# Interface edits in an antibody Fv against an anti-sigma factor antagonist

The Fv covers a surface of loops and helices on an anti-sigma factor antagonist from Desulfovibrionaceae. Two tyrosines and several aliphatic side chains form a hydrophobic patch there, bordered by polar and charged residues. All structures and binding changes described here are computed predictions, not measurements.

Target sequence: MALNQIDEGGVVILAVDGNLDGEGTQALEEKVLSLLENGTTKLLFDFSGLDYINSSGLRVLVLAYQRLKKNSGLVAICGVKDYIQEVFEVSGYDKIFPLYSSRADALGGL

Starting Fv: VH: QVQLVQSGAEVKKPGASVKVSCKAFGYTFTVVPIHWVRQAPGQGLEWVGWIMTDSGKTNYAQKFQGRVTMTRDTSISTAYMELSRLRSDDTAVYYCARLHKLHFALGIWGQGTMVTVSS VL: DIQMTQSPSSVSASVGDRVTIACRASESIGSDLNWYQQRPGKAPQLLIYAASKLHSGVPSRFSGSGSGTDFTLTINSLQPEDFATYYCQQDFSTPFTFGGGTKLEIK

Numbering is sequential along each chain and follows no antibody scheme. Binder residues are marked VH or VL, and all others belong to the target. Each round is compared with the parent sequence, the best design up to that point.

## Round 1: VL T94N

VL T94, in CDR-L3, only grazes the target loop residues N19 and D21. Asparagine here is predicted to weaken binding greatly, and the edit is dropped. The variant has no reliable bound structure. Threonine's branched side chain may help shape the loop, since its sparse contacts do not explain the loss.

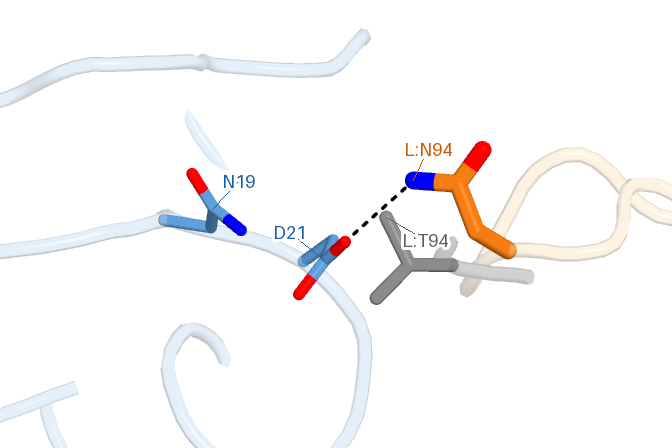
VL T94N beside target N19 and D21, with the old side chain in gray, the new one in orange and target residues in blue. Only one of the repeated predictions is pictured each time, with dashes for its possible hydrogen bonds; a bond that most other predictions lack is treated as absent in the text.

## Round 2: VH V32Y + VH F104I

VH V32 in CDR-H1 lightly touches target Y83, while VH F104 in CDR-H3 nestles among Y52, I53, Y83, I84 and V87. Together the edits are predicted to weaken binding sharply, so the parent sequence stays. The Fv cannot be placed with confidence. Added bulk near Y83 or a poorer fit to the hydrophobic patch could be responsible.

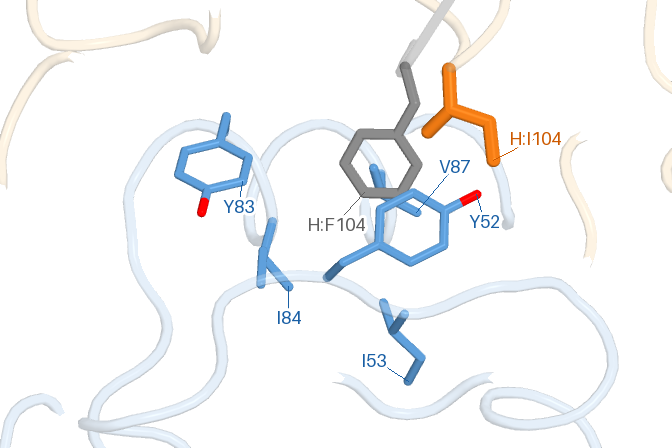
VH F104I with target Y52, I53, Y83, I84 and V87.

## Round 3: VH L102G

VH L102 in CDR-H3 rests against V90 on a target helix. Removing its side chain is predicted to strengthen binding greatly, and the edit enters the parent sequence. The glycine makes only glancing contact with E86, V87 and V90, so extra packing does not account for the gain. Glycine may let the loop bend or approach the helix in a way that a side chain hinders.

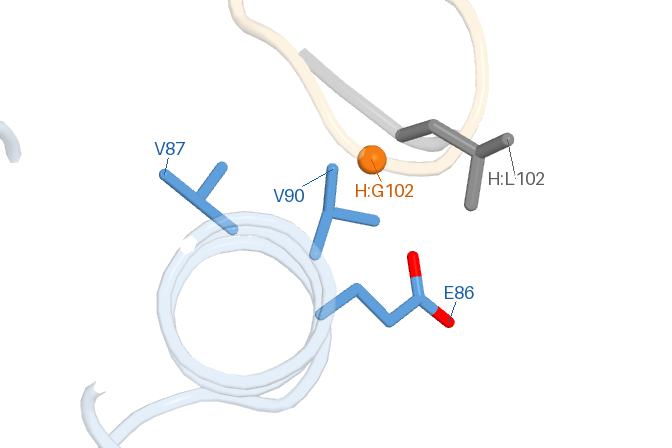
VH L102G with target E86, V87 and V90.

## Round 4: VH F104L + VL F96M

VH F104 covers the hydrophobic patch, and VL F96 in CDR-L3 shares its contact with target Y52. Replacing both rings is predicted to weaken binding, and neither edit is kept. The leucine retains Y52, Y83 and V87 but loses I53 and I84, while the methionine still meets Y52. VH G102 gains a backbone hydrogen bond to E86, which apparently fails to offset the altered packing. Either edit could carry the cost.

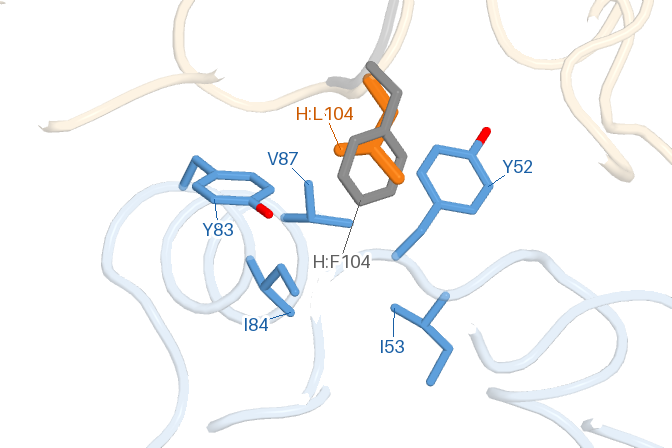
VH F104L among target Y52, I53, Y83, I84 and V87.

## Round 5: VH K101H + VH F104I

Both positions belong to CDR-H3, where VH K101 lies against target E86 and VH F104 sits in the hydrophobic patch. The pair is predicted to weaken binding severely and is discarded. No dependable bound arrangement emerges. VH F104I is shared with round 2, which suggests that a beta-branched side chain fits poorly, although neither round isolates it.

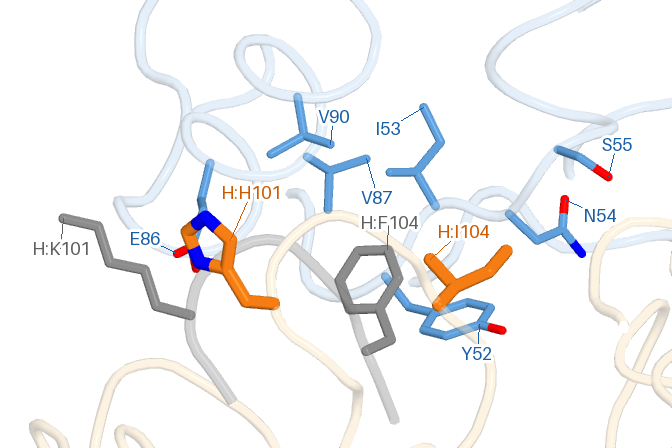
VH F104I and VH K101H with target Y52, I53, N54, S55, E86, V87 and V90.

## Round 6: VH F104Y

This edit adds a hydroxyl to the ring that contacts target Y52, I53, Y83, I84 and V87. It is predicted to weaken binding, so phenylalanine remains. The tyrosine forms a hydrogen bond to the I53 backbone and keeps its packing partners except I84. The new bond probably does not repay the cost of fitting a polar group into nonpolar surroundings.

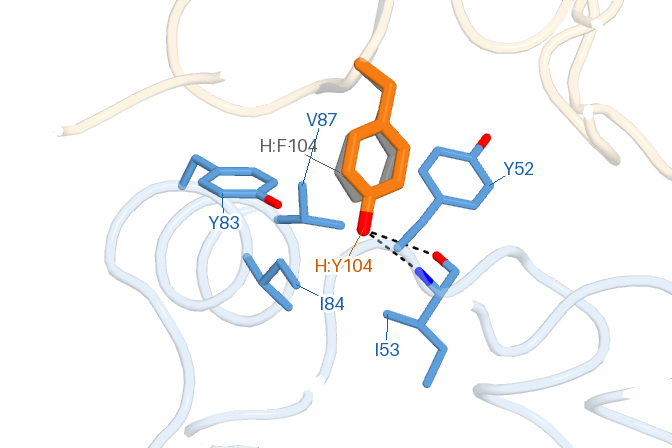
VH F104Y with target Y52, I53, Y83, I84 and V87.

## Round 7: VH G102S

VH G102 skims target E86, V87 and V90, and serine puts a small polar side chain in its place. The change is predicted to weaken binding greatly, and glycine is retained. The complex is too uncertain for contacts to be assigned. With both leucine and serine far behind glycine, the position seems to favor backbone freedom or the absence of any side chain.

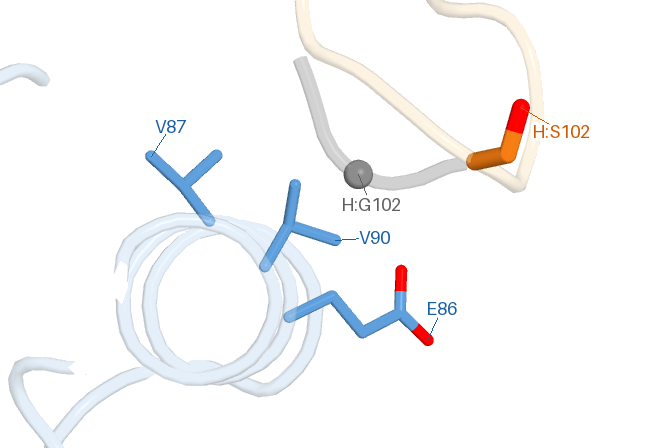
VH G102S, laid onto the parent sequence's pose, with target E86, V87 and V90.

## Round 8: VH L99Y

VH L99, near the start of CDR-H3, leans on target Y83. Tyrosine is predicted to strengthen binding and joins VH L102G in the parent sequence. It keeps the Y83 contact, and VH W50 in CDR-H2 now reaches N19. A broad aromatic ring plausibly fits against the target tyrosine better than leucine does.

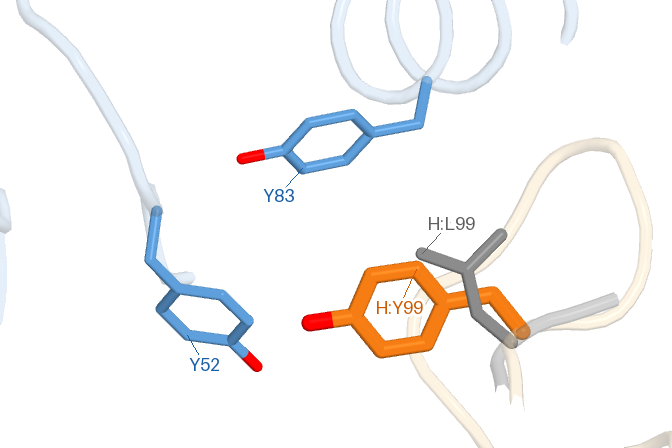
VH L99Y with target Y52 and Y83.

## Round 9: VL S93G + VL F96L

In CDR-L3, VL S93 contacts target D21 and VL F96 contacts Y52. These edits are predicted to weaken binding by a wide margin and are set aside. The glycine scarcely reaches D21, and the leucine has no consistent target contact. Lost packing at either position, or a more flexible loop, could explain the result.

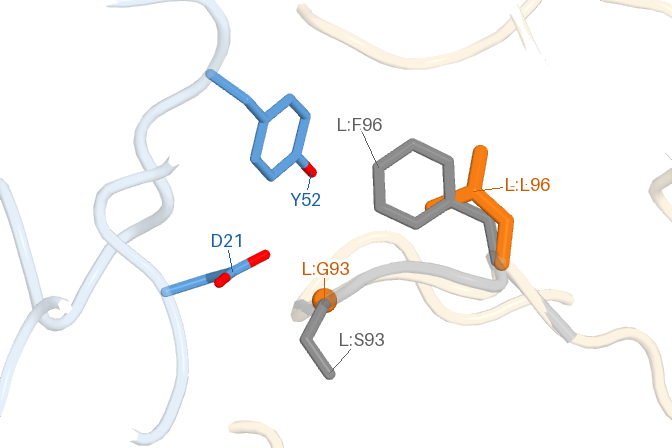
VL S93G and VL F96L with target D21 and Y52.

## Round 10: VH K101S + VH G102A

VH K101 lies along target E86, and neighboring VH G102 brushes E86, V87 and V90. The combination is predicted to weaken binding heavily, leaving the parent sequence as it is. No trustworthy complex is obtained. Alanine is the likelier cause, given how other side chains fare at VH position 102, but it is not tested alone.

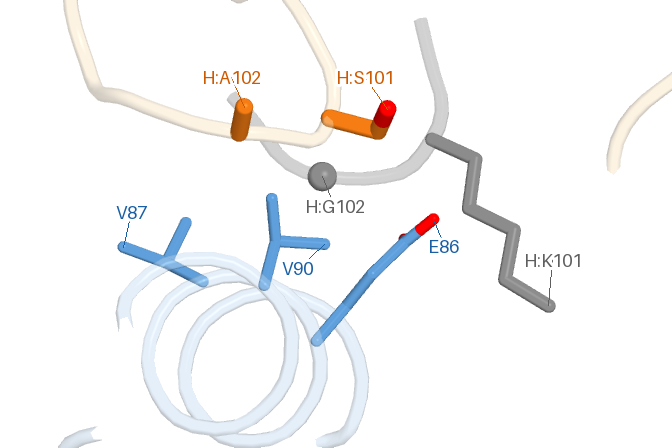
VH G102A and VH K101S with target E86, V87 and V90.

## Round 11: VH V31S

VH V31 in CDR-H1 has marginal contact with target D82 and Y83. Serine is predicted to leave binding about the same and is not adopted. It touches the same residues just as lightly, suggesting that this side chain contributes little.

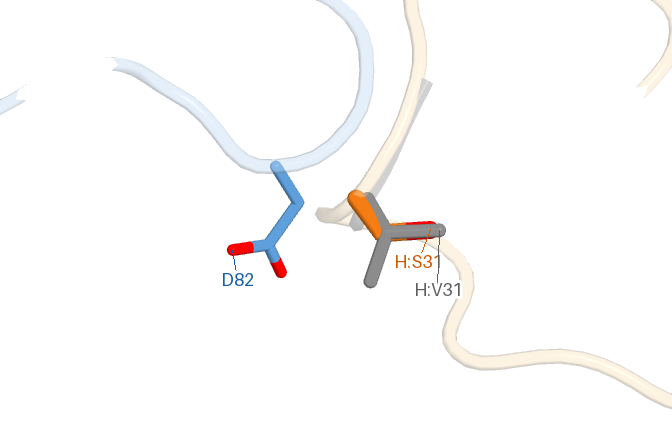
VH V31S beside target D82.

## Round 12: VH V31S + VH K101S

VH V31 lies at the fringe of target D82 and Y83, and VH K101 rests on E86. Predicted binding is essentially unchanged, and the parent sequence stands. VH S31 remains peripheral, while VH S101 forms a hydrogen bond to E86 that may substitute for the lysine contact. This tolerance points further toward alanine as the problem in round 10.

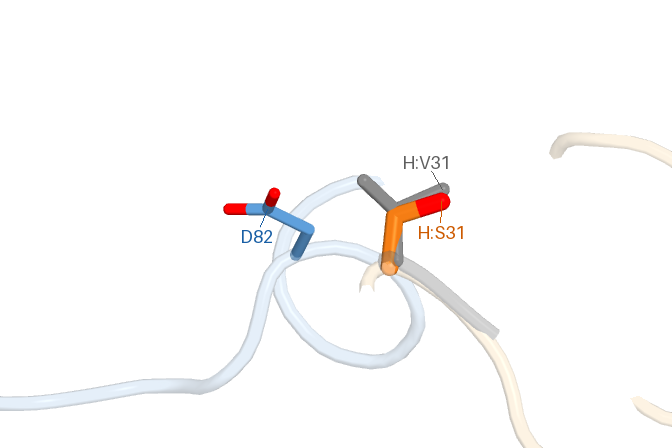
The VH V31S edit of this pair, with target D82.

## Round 13: VH F104L

Leucine now replaces VH F104 as a single edit, at the position that meets target Y52, I53, Y83, I84 and V87. Binding is predicted to stay roughly level, and phenylalanine is kept. The leucine holds all of these contacts except I84. VH K101 gains a salt bridge to E86, and VL F92 trades S56 for G22.

A suitably shaped nonpolar side chain therefore appears sufficient. The result also casts suspicion on VL F96M in round 4, although the parent sequence has since acquired VH L99Y.

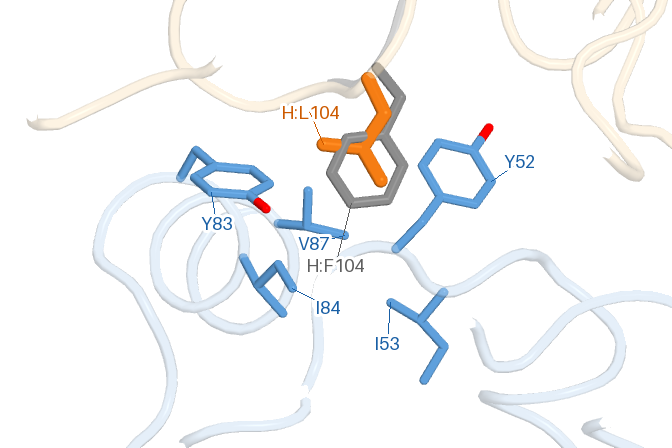
VH F104L with target Y52, I53, Y83, I84 and V87.

## Round 14: VH K57L

VH K57 in CDR-H2 forms salt bridges with target D17 and D51 and also packs against D51. Exchanging it for leucine is predicted to weaken binding, so lysine stays. Both salt bridges disappear, leaving only faint contact with D51. This acidic edge probably needs a positive partner, which a hydrocarbon side chain cannot supply.

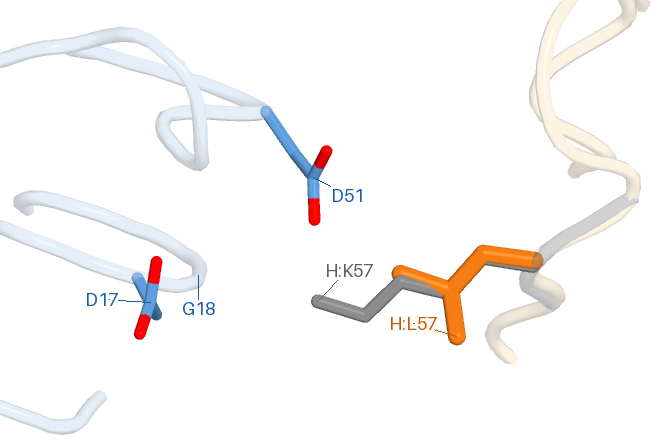
VH K57L with target D17, G18 and D51.

## Round 15: VH Y99F

VH Y99 packs against target Y83, and phenylalanine removes only its hydroxyl. No appreciable change in binding is predicted, and tyrosine remains. The new ring contacts both Y52 and Y83. VH V31 gains contact with D82 and VH K101 forms a salt bridge to E86, while VH W50 loses N19. The benefit in round 8 thus seems to come from the ring itself.

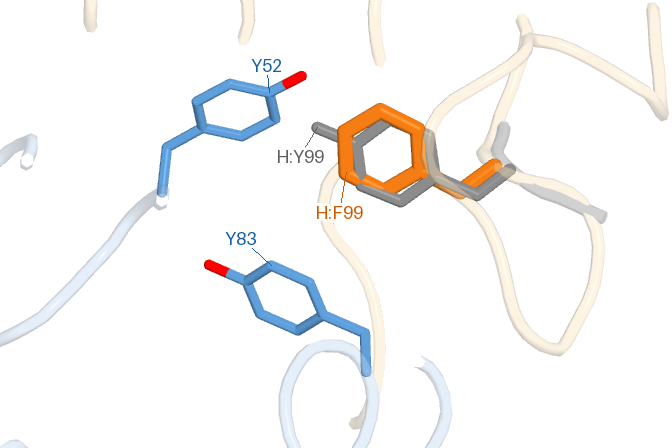
VH Y99F with target Y52 and Y83.

## Round 16: VH P33F + VH W50F

VH P33 in CDR-H1 sits against target Y83, and VH W50 in CDR-H2 spans N19 and Y52. The two edits are predicted to weaken binding sharply and are rejected. VH F33 reaches Y52 and Y83, but VH F50 makes no lasting contact. The salt bridges from VH D54 to K81 and from VH K57 to D17 are lost, as is the packing of VH V32 against Y83. Such scattered losses suggest a shift of the heavy-chain loops, which either edit might cause.

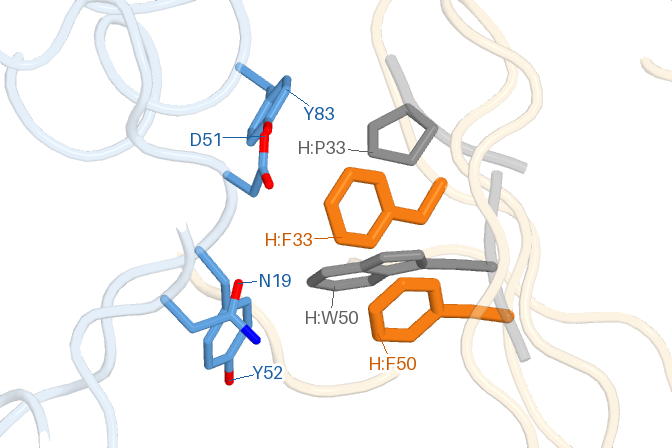
VH P33F and VH W50F with target N19, D51, Y52 and Y83.

## Round 17: VL G30D + VL D91V

VL G30 in CDR-L1 just reaches target S55, and VL D91 in CDR-L3 uses its backbone to hydrogen-bond with Y52. This pair is predicted to strengthen binding, and both edits enter the parent sequence. VL D30 packs against S55 and forms a salt bridge with R59, while VL V91 preserves the backbone bond. VH V31 gains contact with D82, and VH W50 exchanges N19 for D51. The new charge pair is a plausible contributor, but removing an acid near Y52 may also help, and the effects are not separated.

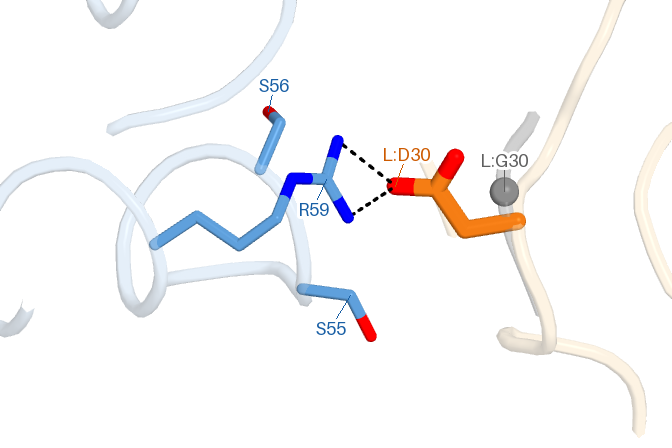
VL G30D with target S55, S56 and R59.

## Round 18: VH K101S

In this parent sequence, VH K101 both packs against target E86 and forms a salt bridge with it. Serine is predicted to have little effect on binding and is not carried forward. It hydrogen-bonds to E86, while VH G102 loses its backbone bond to that residue. A short polar side chain apparently serves about as well as a charged one here.

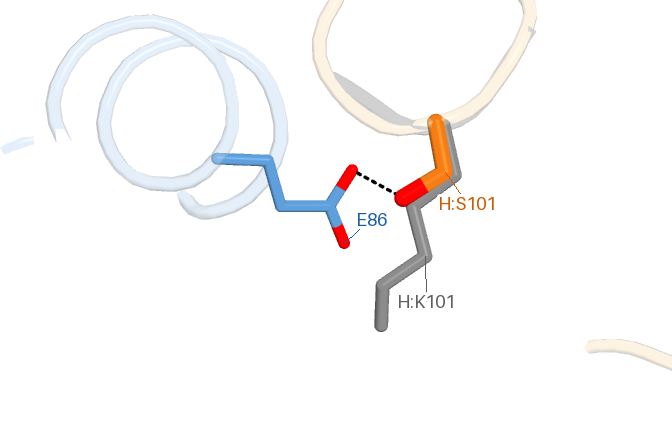
VH K101S beside target E86.

## The resulting design and what the predictions favor

The best design comes from round 17 and carries VH L99Y + VH L102G + VL G30D + VL D91V. Together these edits are predicted to strengthen binding greatly over the start, and the interface is modelled with confidence.

Final Fv: VH: QVQLVQSGAEVKKPGASVKVSCKAFGYTFTVVPIHWVRQAPGQGLEWVGWIMTDSGKTNYAQKFQGRVTMTRDTSISTAYMELSRLRSDDTAVYYCARYHKGHFALGIWGQGTMVTVSS VL: DIQMTQSPSSVSASVGDRVTIACRASESIDSDLNWYQQRPGKAPQLLIYAASKLHSGVPSRFSGSGSGTDFTLTINSLQPEDFATYYCQQVFSTPFTFGGGTKLEIK

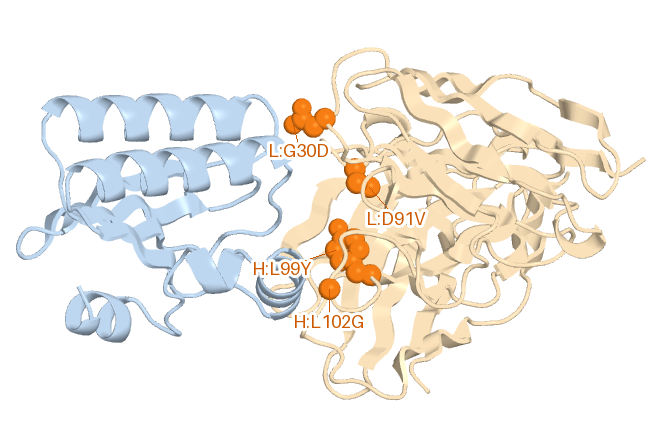
The whole final complex, with the target in pale blue, the binder in pale orange and the side chains that differ from the start as orange spheres.

The predictions favor nonpolar cover for the target patch formed by Y52, I53, Y83, I84 and V87. In CDR-H3, that means phenylalanine or leucine at VH 104, an aromatic ring at VH 99 against Y83, and glycine at VH 102 beside the helix. VH P33, VH W50 and VL F96 complete the packing around the two tyrosines and appear worth preserving, although they are edited only in pairs.

Around the patch, the favored design pairs lysine at VH 57 with D17 and D51, and aspartate at VH 54 with K81. Aspartate at VL 30 meets R59, with its benefit seen only alongside valine at VL 91. Threonine is preferred to asparagine at VL 94, whose backbone bonds to D21 in the final model. VH 31 and VH 101 are more forgiving, and both accept serine.

The predictions argue against adding a side chain at VH 102, placing tyrosine or probably isoleucine at VH 104, removing the charge at VH 57, and trimming VL S93 and VL F96 together.